# An antibody Fv against a Eubacterium helix-turn-helix protein

The surface our binder covers is a patch of helices and connecting loops, where charged side chains sit among tyrosines and exposed backbone. It belongs to a DNA-binding helix-turn-helix protein from Eubacterium.

Here is the target: MNKEPETFNSLEQIKKICKEQGISVYKLSKESGIPYSSLNNMFNRNTDPSLSTLTKICYGLNISLSDFFSPAPSNVLLLNDEDREFMQLYNLLPKTKKQRLRAYLDGLVDDERSR

And here is the starting Fv: VH: QVQLQQSGADLVRPGASVKLSCTASGFDLTRHFIHWVKQRPEQGLEWIGRIKPRRGVTKYAPKFQDKATLTADTSSNTAYLQLSSLTSEDTAVYYCGRDDHIQSWGQGTTLTVSS VL: DIVMTQSQKLMSTSVGDRVSITCKASQIILEEVAWYQQKPGQSPKPLIYLASQRNTGVPDRFTGSGSGTDFTLTINNVQSDDLADYFCLQTYDDTLTFGAGTKLELK

Co-folded model of the target and the binder:
């Protein structure tokens, strides 16, 4: 039972964030510096934005590209400063080192439970 | 649950400065715009300015350009309004609010400037 | 600065009535208008954004309309809980401006 991987829909994410902020296409144009007609065409034609265009959109929405792709933003707000710093360092790691760190943490947790 | 918690009422003398705070809970301040609004009974609601906390970018109403300074401390999830050279005209309730159409409001801070 | 004019400062009504509160912009502002309700001692409560979009939790009897320069907040079947001050806000310009407000009270 093989299924195709889900693709990320940048336009739907942009619409979602605009709705959360209550921001219009006009206002996004003003904040991002992208011409109104270009944004309007993007939405009307369901055209995926280029990375350059997406970067400008995120600037206008006051978010980073990583925020744009992140799950629910409220989960980030539950971290204290120490945990936030840890997550920032973790996010800089390549995938293989993240896996090694996870295995190390699992071992430390198991040791605390055994003692 | 989205909340903006503002600092308590303050009584200050003319000529002093004051720094009012607005702490976000339930969301990451760096992903949103924060506005500040002044309210006096005879003058109604006046928009002071807004800040994009992630980059510290600000815009001010011309009336408040030399009176108000907007800042944010992303590590404490808190936005600030500093008012300088206080006079009786600065006696008001001050609100913070989130995002383009000011969709979430703090409870307000009453500032009284009196000798 | 864009001036938002609410021509009626005070409106008297009865429970069950339909009330229309108007707001006029000094220039064309598209649909960049929001409406707020404020009761004494409380912060403003958002009702409408982008001229006609209801904020979450706002009853269907509140409707917004208009574009360009002329905007209307309509309250159908007025309840006693609706007696408050109502303000419009334009978000078209870099400098945001509020209307002076309209107080809705019982006859």
């Amino acid at each position: 039972m093989n299924k195709e991987p889900e693709t990320f829909n940048s336009l739907e994410q942009i619409k979602k964030i605009c709705k959360e902020q209550g921001i219009s296409v006009y206002k996004l144009s003003k904040e991002s510096g992208i011409p109104y007609s270009s944004l309007n065409n993007m939405f009307n034609r369901n055209t995926d934005p280029s990375l350059s265009t997406l970067t400008k959109i995120c600037y206008g929405l006051n978010i980073s590209l990583s925020d744009f792709f992140s799950p629910a933003p409220s989960n980030v707000l539950l971290l204290n400063d120490e945990d936030r710093e840890f997550m920032q360092l973790y996010n800089l790691l390549p995938k293989t080192k993240k896996q090694r760190l996870r295995a190390y943490l699992d071992g430390l947790v198991d040791d605390e439970r055994s003692r | 649950q989205v909340q903006l918690q503002q600092s308590g009422a303050d009584l200050v003398r003319p000529g002093a400065s004051v720094k009012l705070s607005c702490t976000a809970s339930g969301f990451d301040l760096t992903r949103h715009f924060i506005h500040w609004v002044k309210q006096r009974p005879e003058q109604g609601l006046e928009w002071i300015g807004r800040i994009k906390p992630r980059r510290g970018v600000t815009k001010y109403a011309p009336k408040f350009q030399d009176k108000a300074t907007l800042t944010a401390d992303t590590s404490s999830n808190t936005a600030y309004l500093q008012l300088s050279s206080l006079t009786s005209e600065d006696t008001a309730v001050y609100y913070c609010g989130r995002d383009d159409h000011i969709q979430s409001w703090g409870q307000g801070t009453t500032l009284t400037v009196s000798s | 600065d864009i001036v938002m004019t609410q021509s009626q400062k005070l409106m008297s009504t009865s429970v069950g009535d339909r009330v229309s509160i108007t707001c006029k912009a000094s220039q064309i502002i598209l649909e960049e208008v929001a409406w707020y309700q404020q009761k004494p001692g409380q912060s403003p409560k958002p009702l409408i954004y982008l001229a006609s979009q209801r904020n979450t939790g706002v009853p269907d009897r509140f409707t917004g309309s208009g574009s360009g320069t002329d905007f209307t907040l309509t309250i159908n079947n007025v309840q006693s809980d609706d007696l408050a001050d109502y303000f419009c806000l334009q978000t078209y310009d870099d400098t945001l401006t509020f209307g002076a407000g309209t107080k809705l009270e019982l006859k």

All structures and outcomes here come from computation, and none is measured. Numbering is sequential along each chain. Binder residues are marked HC or LC, for heavy or light chain, and all others are the target's. Each trial modifies the parent, our best design so far.

## HC R98Y and LC Y49F

HC Arg98 grazes Glu20, and LC Tyr49 rests on Gly22. With both substituted, predicted association is strongly disfavored relative to the parent. No reliable pose emerges, and we cannot separate the two effects.

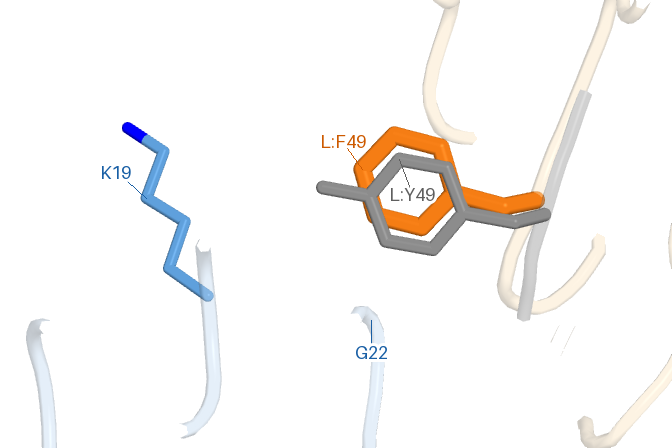
LC Y49F overlaid on the parent's pose near Lys19 and Gly22, with the old side chain gray, the new orange and the target blue. In every panel, a dashed line is a polar contact in that particular model; the description keeps to bonds found in a majority of the models.

## HC F27Y, F33Y, R50Y and R54Y

HC Phe27 has no steady contact, and HC Phe33 meets Asn62. HC Arg50 pairs with Glu31, and HC Arg54 with Asp67 while touching Ile63. Four tyrosines here loosen predicted binding. Only HC Tyr54 holds contact, at Asn62 and Ser64. Losing two salt bridges may contribute.

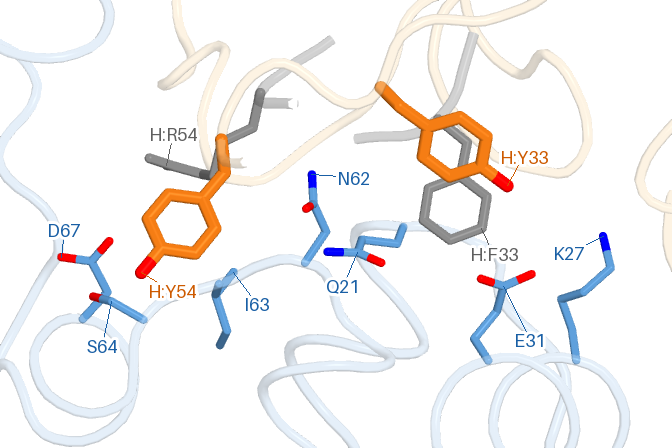
HC R54Y and F33Y near Glu31, Asn62, Ser64 and Asp67.

## HC G26M and H101T, LC D93Y and D94Q

HC Gly26 has no steady partner, while HC His101 hydrogen-bonds to Gly22's backbone. LC Asp93 brushes Lys30, and LC Asp94 forms a salt bridge with it. The predicted call is reduced binding. The pose is uncertain, possibly because those polar links are disturbed.

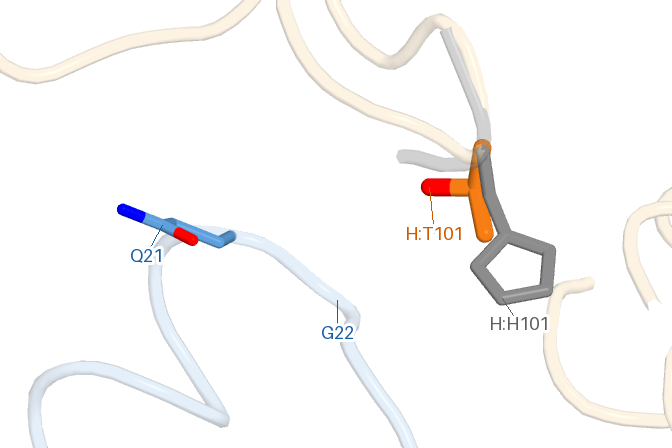
HC H101T overlaid on the parent's pose near Gln21 and Gly22.

## HC T30S

HC Thr30 bonds through its backbone to Asn62. With serine, predicted association is on par with the parent, which we keep. Serine only grazes Asn62, so that bond and the methyl group seem dispensable.

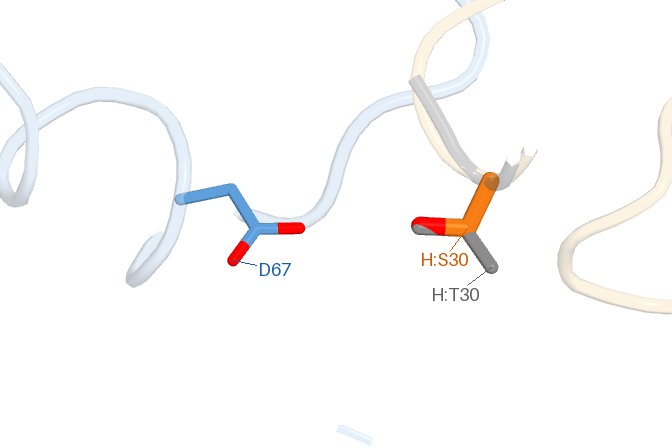
HC T30S near Asp67, with the parent overlaid on the new pose.

## HC D28L and R54E

HC Asp28 skims Leu77, and HC Arg54 has its Ile63 contact and Asp67 salt bridge. Together, the substitutions tighten predicted binding, giving us a new parent.

HC Leu28 brushes Pro73 and Val76. HC Glu54 lies against Asn62 and makes a backbone hydrogen bond to it, while HC Thr30 loses its own. HC Phe33 gains Leu61. This fit may outweigh placing a negative charge near Asp67, though neither substitution is tested alone.

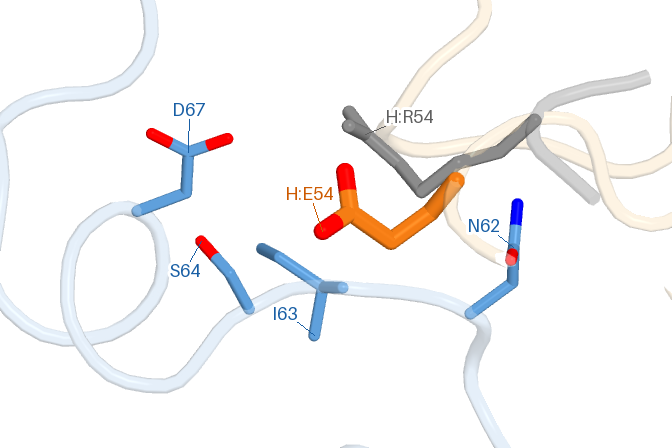
HC R54E beside Asn62, Ile63, Ser64 and Asp67.

## HC R55F

HC Arg55 lies against Tyr59 and hydrogen-bonds to Ile63's backbone. The prediction for phenylalanine is enhanced binding, and we carry it forward.

The ring contacts Tyr59, Asn62 and Ile63. Nearby, HC Val57 reaches Tyr59, HC Lys52 bonds to Tyr59's backbone, and the HC Leu29 backbone bonds to Asn62. A flat, nonpolar ring probably suits this aromatic and aliphatic patch, helping its neighbors settle.

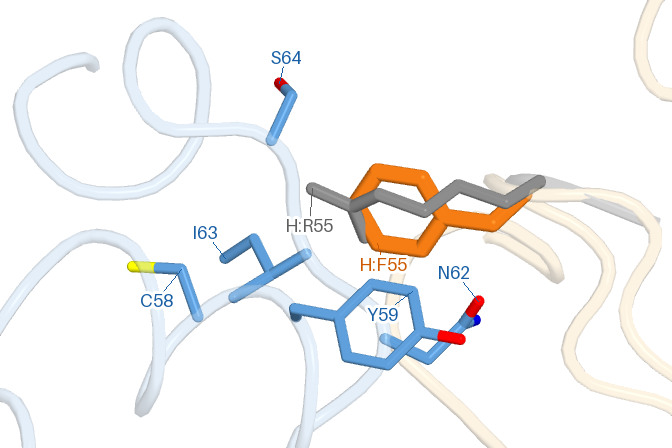
HC R55F near Tyr59, Asn62 and Ile63, with the parent overlaid on the new pose.

## LC Y92H

LC Tyr92 leans on Tyr26, and its backbone bonds to Tyr26 and Lys30. With histidine, predicted association is strongly disfavored. Histidine still touches Tyr26 and hydrogen-bonds to it, but the pose shifts and HC His101 loses its Gly22 bond. That wider movement may be the cost.

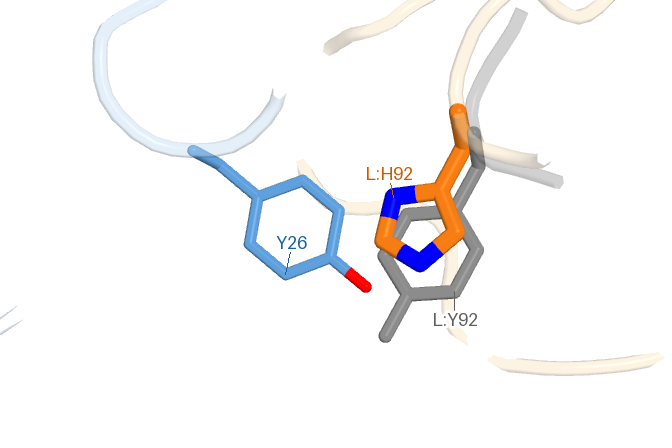
LC Y92H beside Tyr26, with the parent overlaid on the new pose.

## HC R50I and LC Y49F

HC Arg50 pairs with Glu31, and LC Tyr49 covers Gly22. These substitutions greatly loosen predicted binding, leaving no dependable pose. Isoleucine cannot form the salt bridge, but LC Y49F, in its second failed combination, is also suspect.

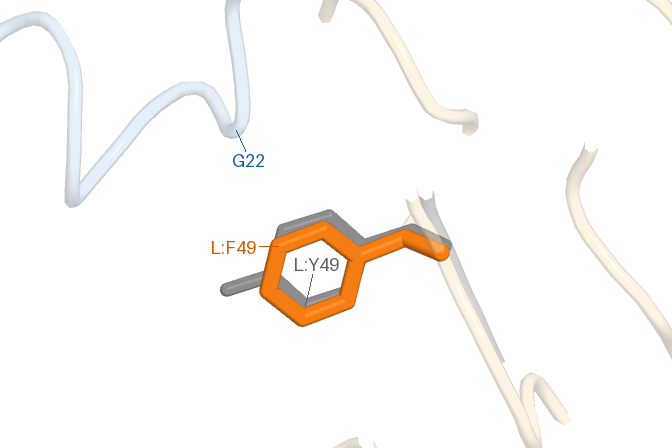
LC Y49F overlaid on the parent's pose near Gly22.

## HC F27Y, L28I, L29F and F55V

HC Phe27 and HC Leu28 graze Val76, HC Leu29 bonds to Asn62, and HC Phe55 spans Tyr59, Asn62 and Ile63. The predicted call is sharply reduced binding. The pose is unresolved, so losing the ring at HC 55 is just one possible cause.

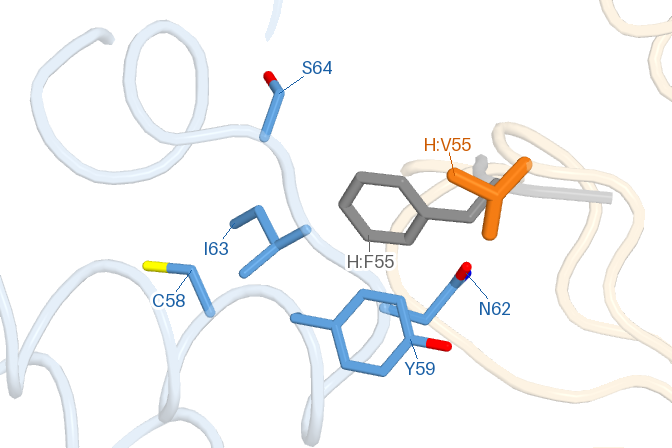
HC F55V overlaid on the parent's pose near Tyr59, Asn62 and Ile63.

## HC F33L and F55V

HC Phe33 contacts Glu31, Leu61 and Asn62, while HC Phe55 covers the Tyr59 patch. With both replaced, predicted association falls far below the parent's. HC Leu33 only skims Asn62, HC Val55 loses steady contact, and three neighboring hydrogen bonds disappear. Being hydrophobic seems insufficient without the rings' size and shape.

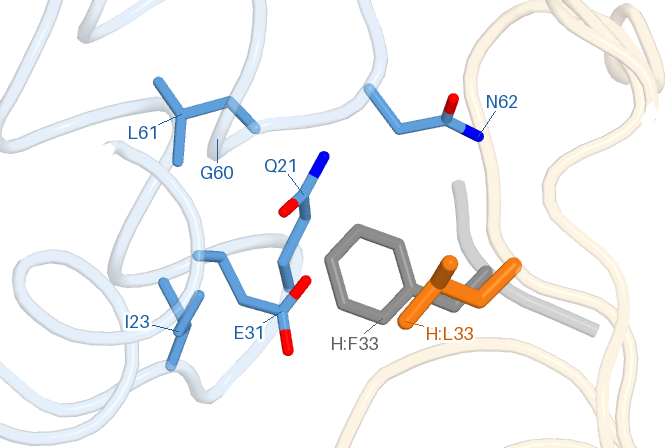
HC F33L near Glu31, Leu61 and Asn62.

## LC E32D

LC Glu32 hydrogen-bonds to Ser24 and lies along Tyr26 and Lys27. Shortening it by one carbon greatly loosens predicted binding. Aspartate keeps the Ser24 bond but loses the packing. LC Tyr92 also loses its bond to Tyr26, and HC Phe33 leaves Asn62. The charge is unchanged, so reach probably matters.

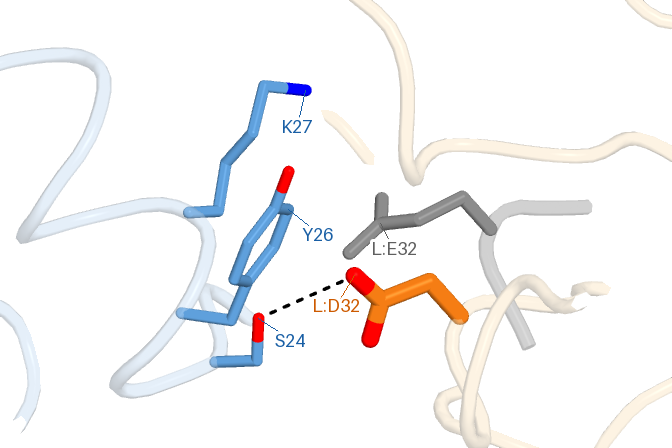
LC E32D beside Ser24, Tyr26 and Lys27.

## HC V57I and R98Q

HC Val57 sits against Tyr59, and HC Arg98 barely reaches Glu20. The prediction is much weaker binding. No trustworthy pose appears, and these modest contacts do not explain why.

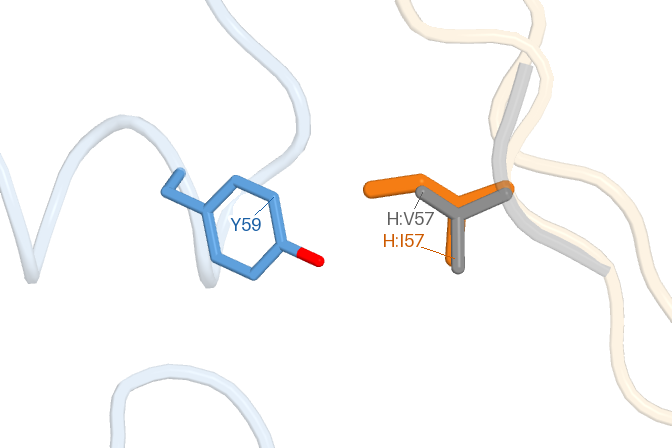
HC V57I overlaid on the parent's pose near Tyr59.

## HC T30S, D99N and D100S, LC Y92H

HC Thr30 brushes Asn62, Ile63 and Asp67, and HC Asp99 contacts Gln21. HC Asp100 touches Ile23 and forms a salt bridge with Lys27, while LC Tyr92 engages Tyr26 and Lys30. For this combination, predicted association is favored, and it becomes the parent.

HC Ser30 and HC Asn99 keep their predecessors' contacts, while HC Ser100 gives up the salt bridge. LC His92 packs against Tyr26 with both backbone and side-chain hydrogen bonds, and HC Lys52 gains a bond to Glu31's backbone. Remember that LC Y92H alone fared much worse. Its effect evidently depends on its company, and no single substitution gets the credit.

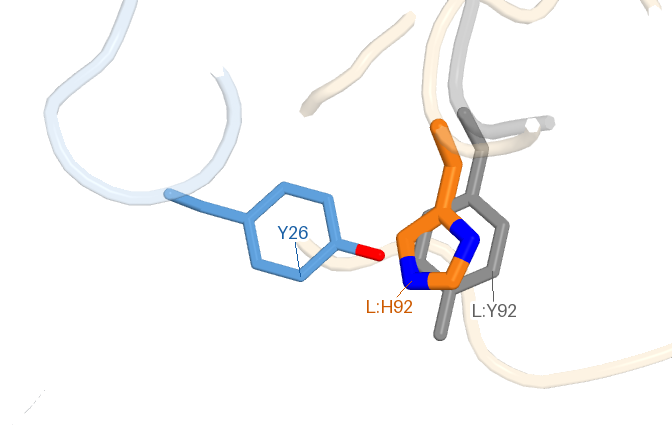
LC Y92H beside Tyr26.

## HC F27Y, E54M, F55Q and V57R

HC Phe27 has no steady contact. HC Glu54 covers Asn62 through Ser64, HC Phe55 touches Cys58, Tyr59, Asn62 and Ile63, and HC Val57 meets Tyr59. These substitutions greatly loosen predicted binding. HC Gln55 and HC Arg57 both hydrogen-bond to Tyr59, but HC Met54 and HC Gln55 cover fewer residues. The new bonds apparently cannot repay the lost packing.

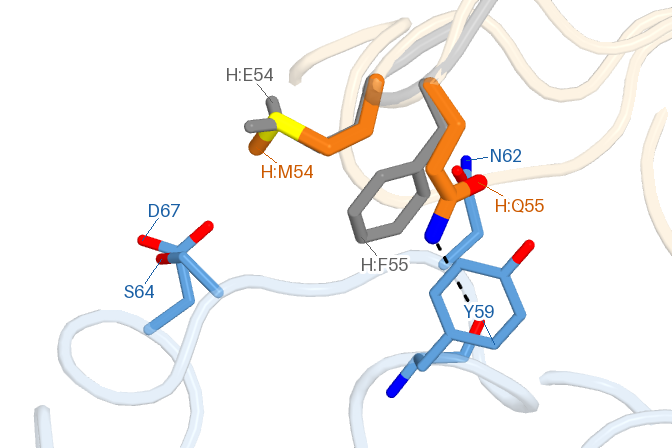
HC F55Q and E54M near Tyr59, Asn62 and Ser64, with the parent overlaid on the new pose.

## HC S30H and K52R

HC Ser30 grazes Asn62, Ile63 and Asp67. HC Lys52 pairs with Glu31, touches Asn62 and bonds to the Glu31 and Tyr59 backbones. The predicted call is reduced binding. HC Arg52 keeps those links and adds more to Tyr59, and HC His30 bonds to Asn62 and Asp67. HC Leu29 loses its Asn62 bond, but the contacts offer no clear explanation.

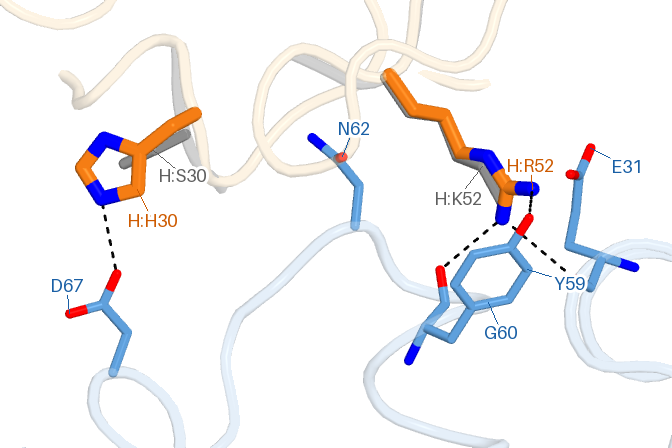
HC K52R and S30H near Glu31, Tyr59, Asn62 and Asp67, with the parent overlaid on the new pose.

## HC S30P and F33W, LC T91V and D94E

HC Ser30 lies lightly by Asn62, and HC Phe33 contacts Gln21, Glu31 and Leu61. LC Thr91 bonds through its backbone to Lys27, and LC Asp94 skims Lys30. Predicted association is strongly disfavored, with no settled pose. Proline may strain the loop, or tryptophan may crowd the site.

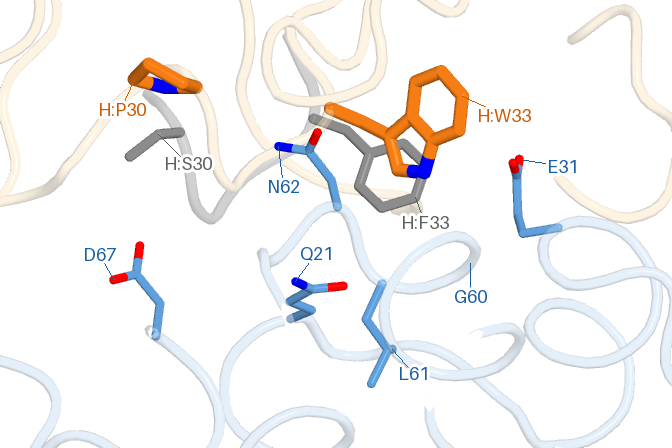
HC F33W and S30P overlaid on the parent's pose near Gln21, Glu31, Leu61 and Asn62.

## LC T91V

Now LC Thr91, with its backbone bond to Lys27, changes alone. Valine preserves predicted binding, and the parent stays. The bond survives, as we might expect when it needs no side-chain hydroxyl.

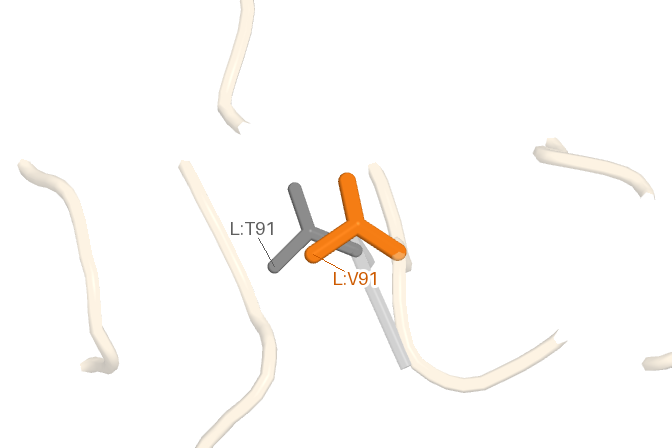
A close-up of LC T91V, with no target residue near enough to draw.

## HC F27Y, K52E and F55Y, LC Y49N

HC Phe27 lacks a steady partner, HC Lys52 pairs with Glu31, HC Phe55 covers Tyr59, and LC Tyr49 rests on Gly22. The prediction is much weaker binding, without a reliable pose. Repulsion between HC Glu52 and Glu31 is one plausible contributor.

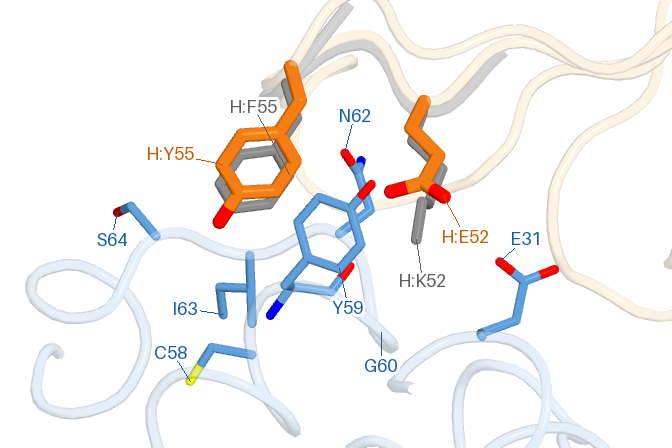
HC K52E and F55Y overlaid on the parent's pose near Glu31, Tyr59 and Asn62.

## What this target wants

Our best design carries HC D28L, T30S, R54E, R55F, D99N and D100S, plus LC Y92H. It has a confidently modelled interface and is predicted to bind far better than the start.

Here is its sequence: VH: QVQLQQSGADLVRPGASVKLSCTASGFLLSRHFIHWVKQRPEQGLEWIGRIKPEFGVTKYAPKFQDKATLTADTSSNTAYLQLSSLTSEDTAVYYCGRNSHIQSWGQGTTLTVSS VL: DIVMTQSQKLMSTSVGDRVSITCKASQIILEEVAWYQQKPGQSPKPLIYLASQRNTGVPDRFTGSGSGTDFTLTINNVQSDDLADYFCLQTHDDTLTFGAGTKLELK

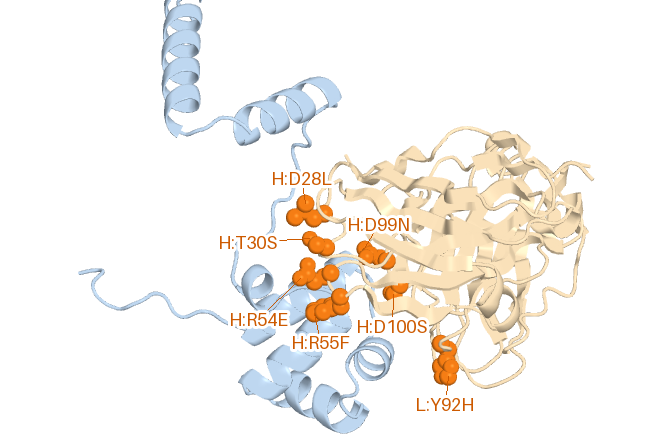
The final complex, with the target pale blue, the binder pale orange and the changed side chains as orange spheres.

The predictions favor aromatic packing surrounded by polar links. The clearest cases are phenylalanine at HC 55, against Tyr59 and Ile63, and full-length glutamate at LC 32, along Ser24 and Tyr26. Combined substitutions also support keeping HC Phe33 over Leu61, positive HC Arg50 and HC Lys52 facing Glu31, and LC Tyr49 on Gly22. Asn62 takes backbone hydrogen bonds from HC 29, 32 and 54.

There is room for serine or threonine at HC 30 and for valine at LC 91, while histidine at LC 92 is favored only in combination. The salt bridges from HC 54 and HC 100 appear expendable. The predictions discourage shrinking the two phenylalanines, shortening LC Glu32, removing the positive charges near Glu31, or assuming that more hydrogen bonds make a better design.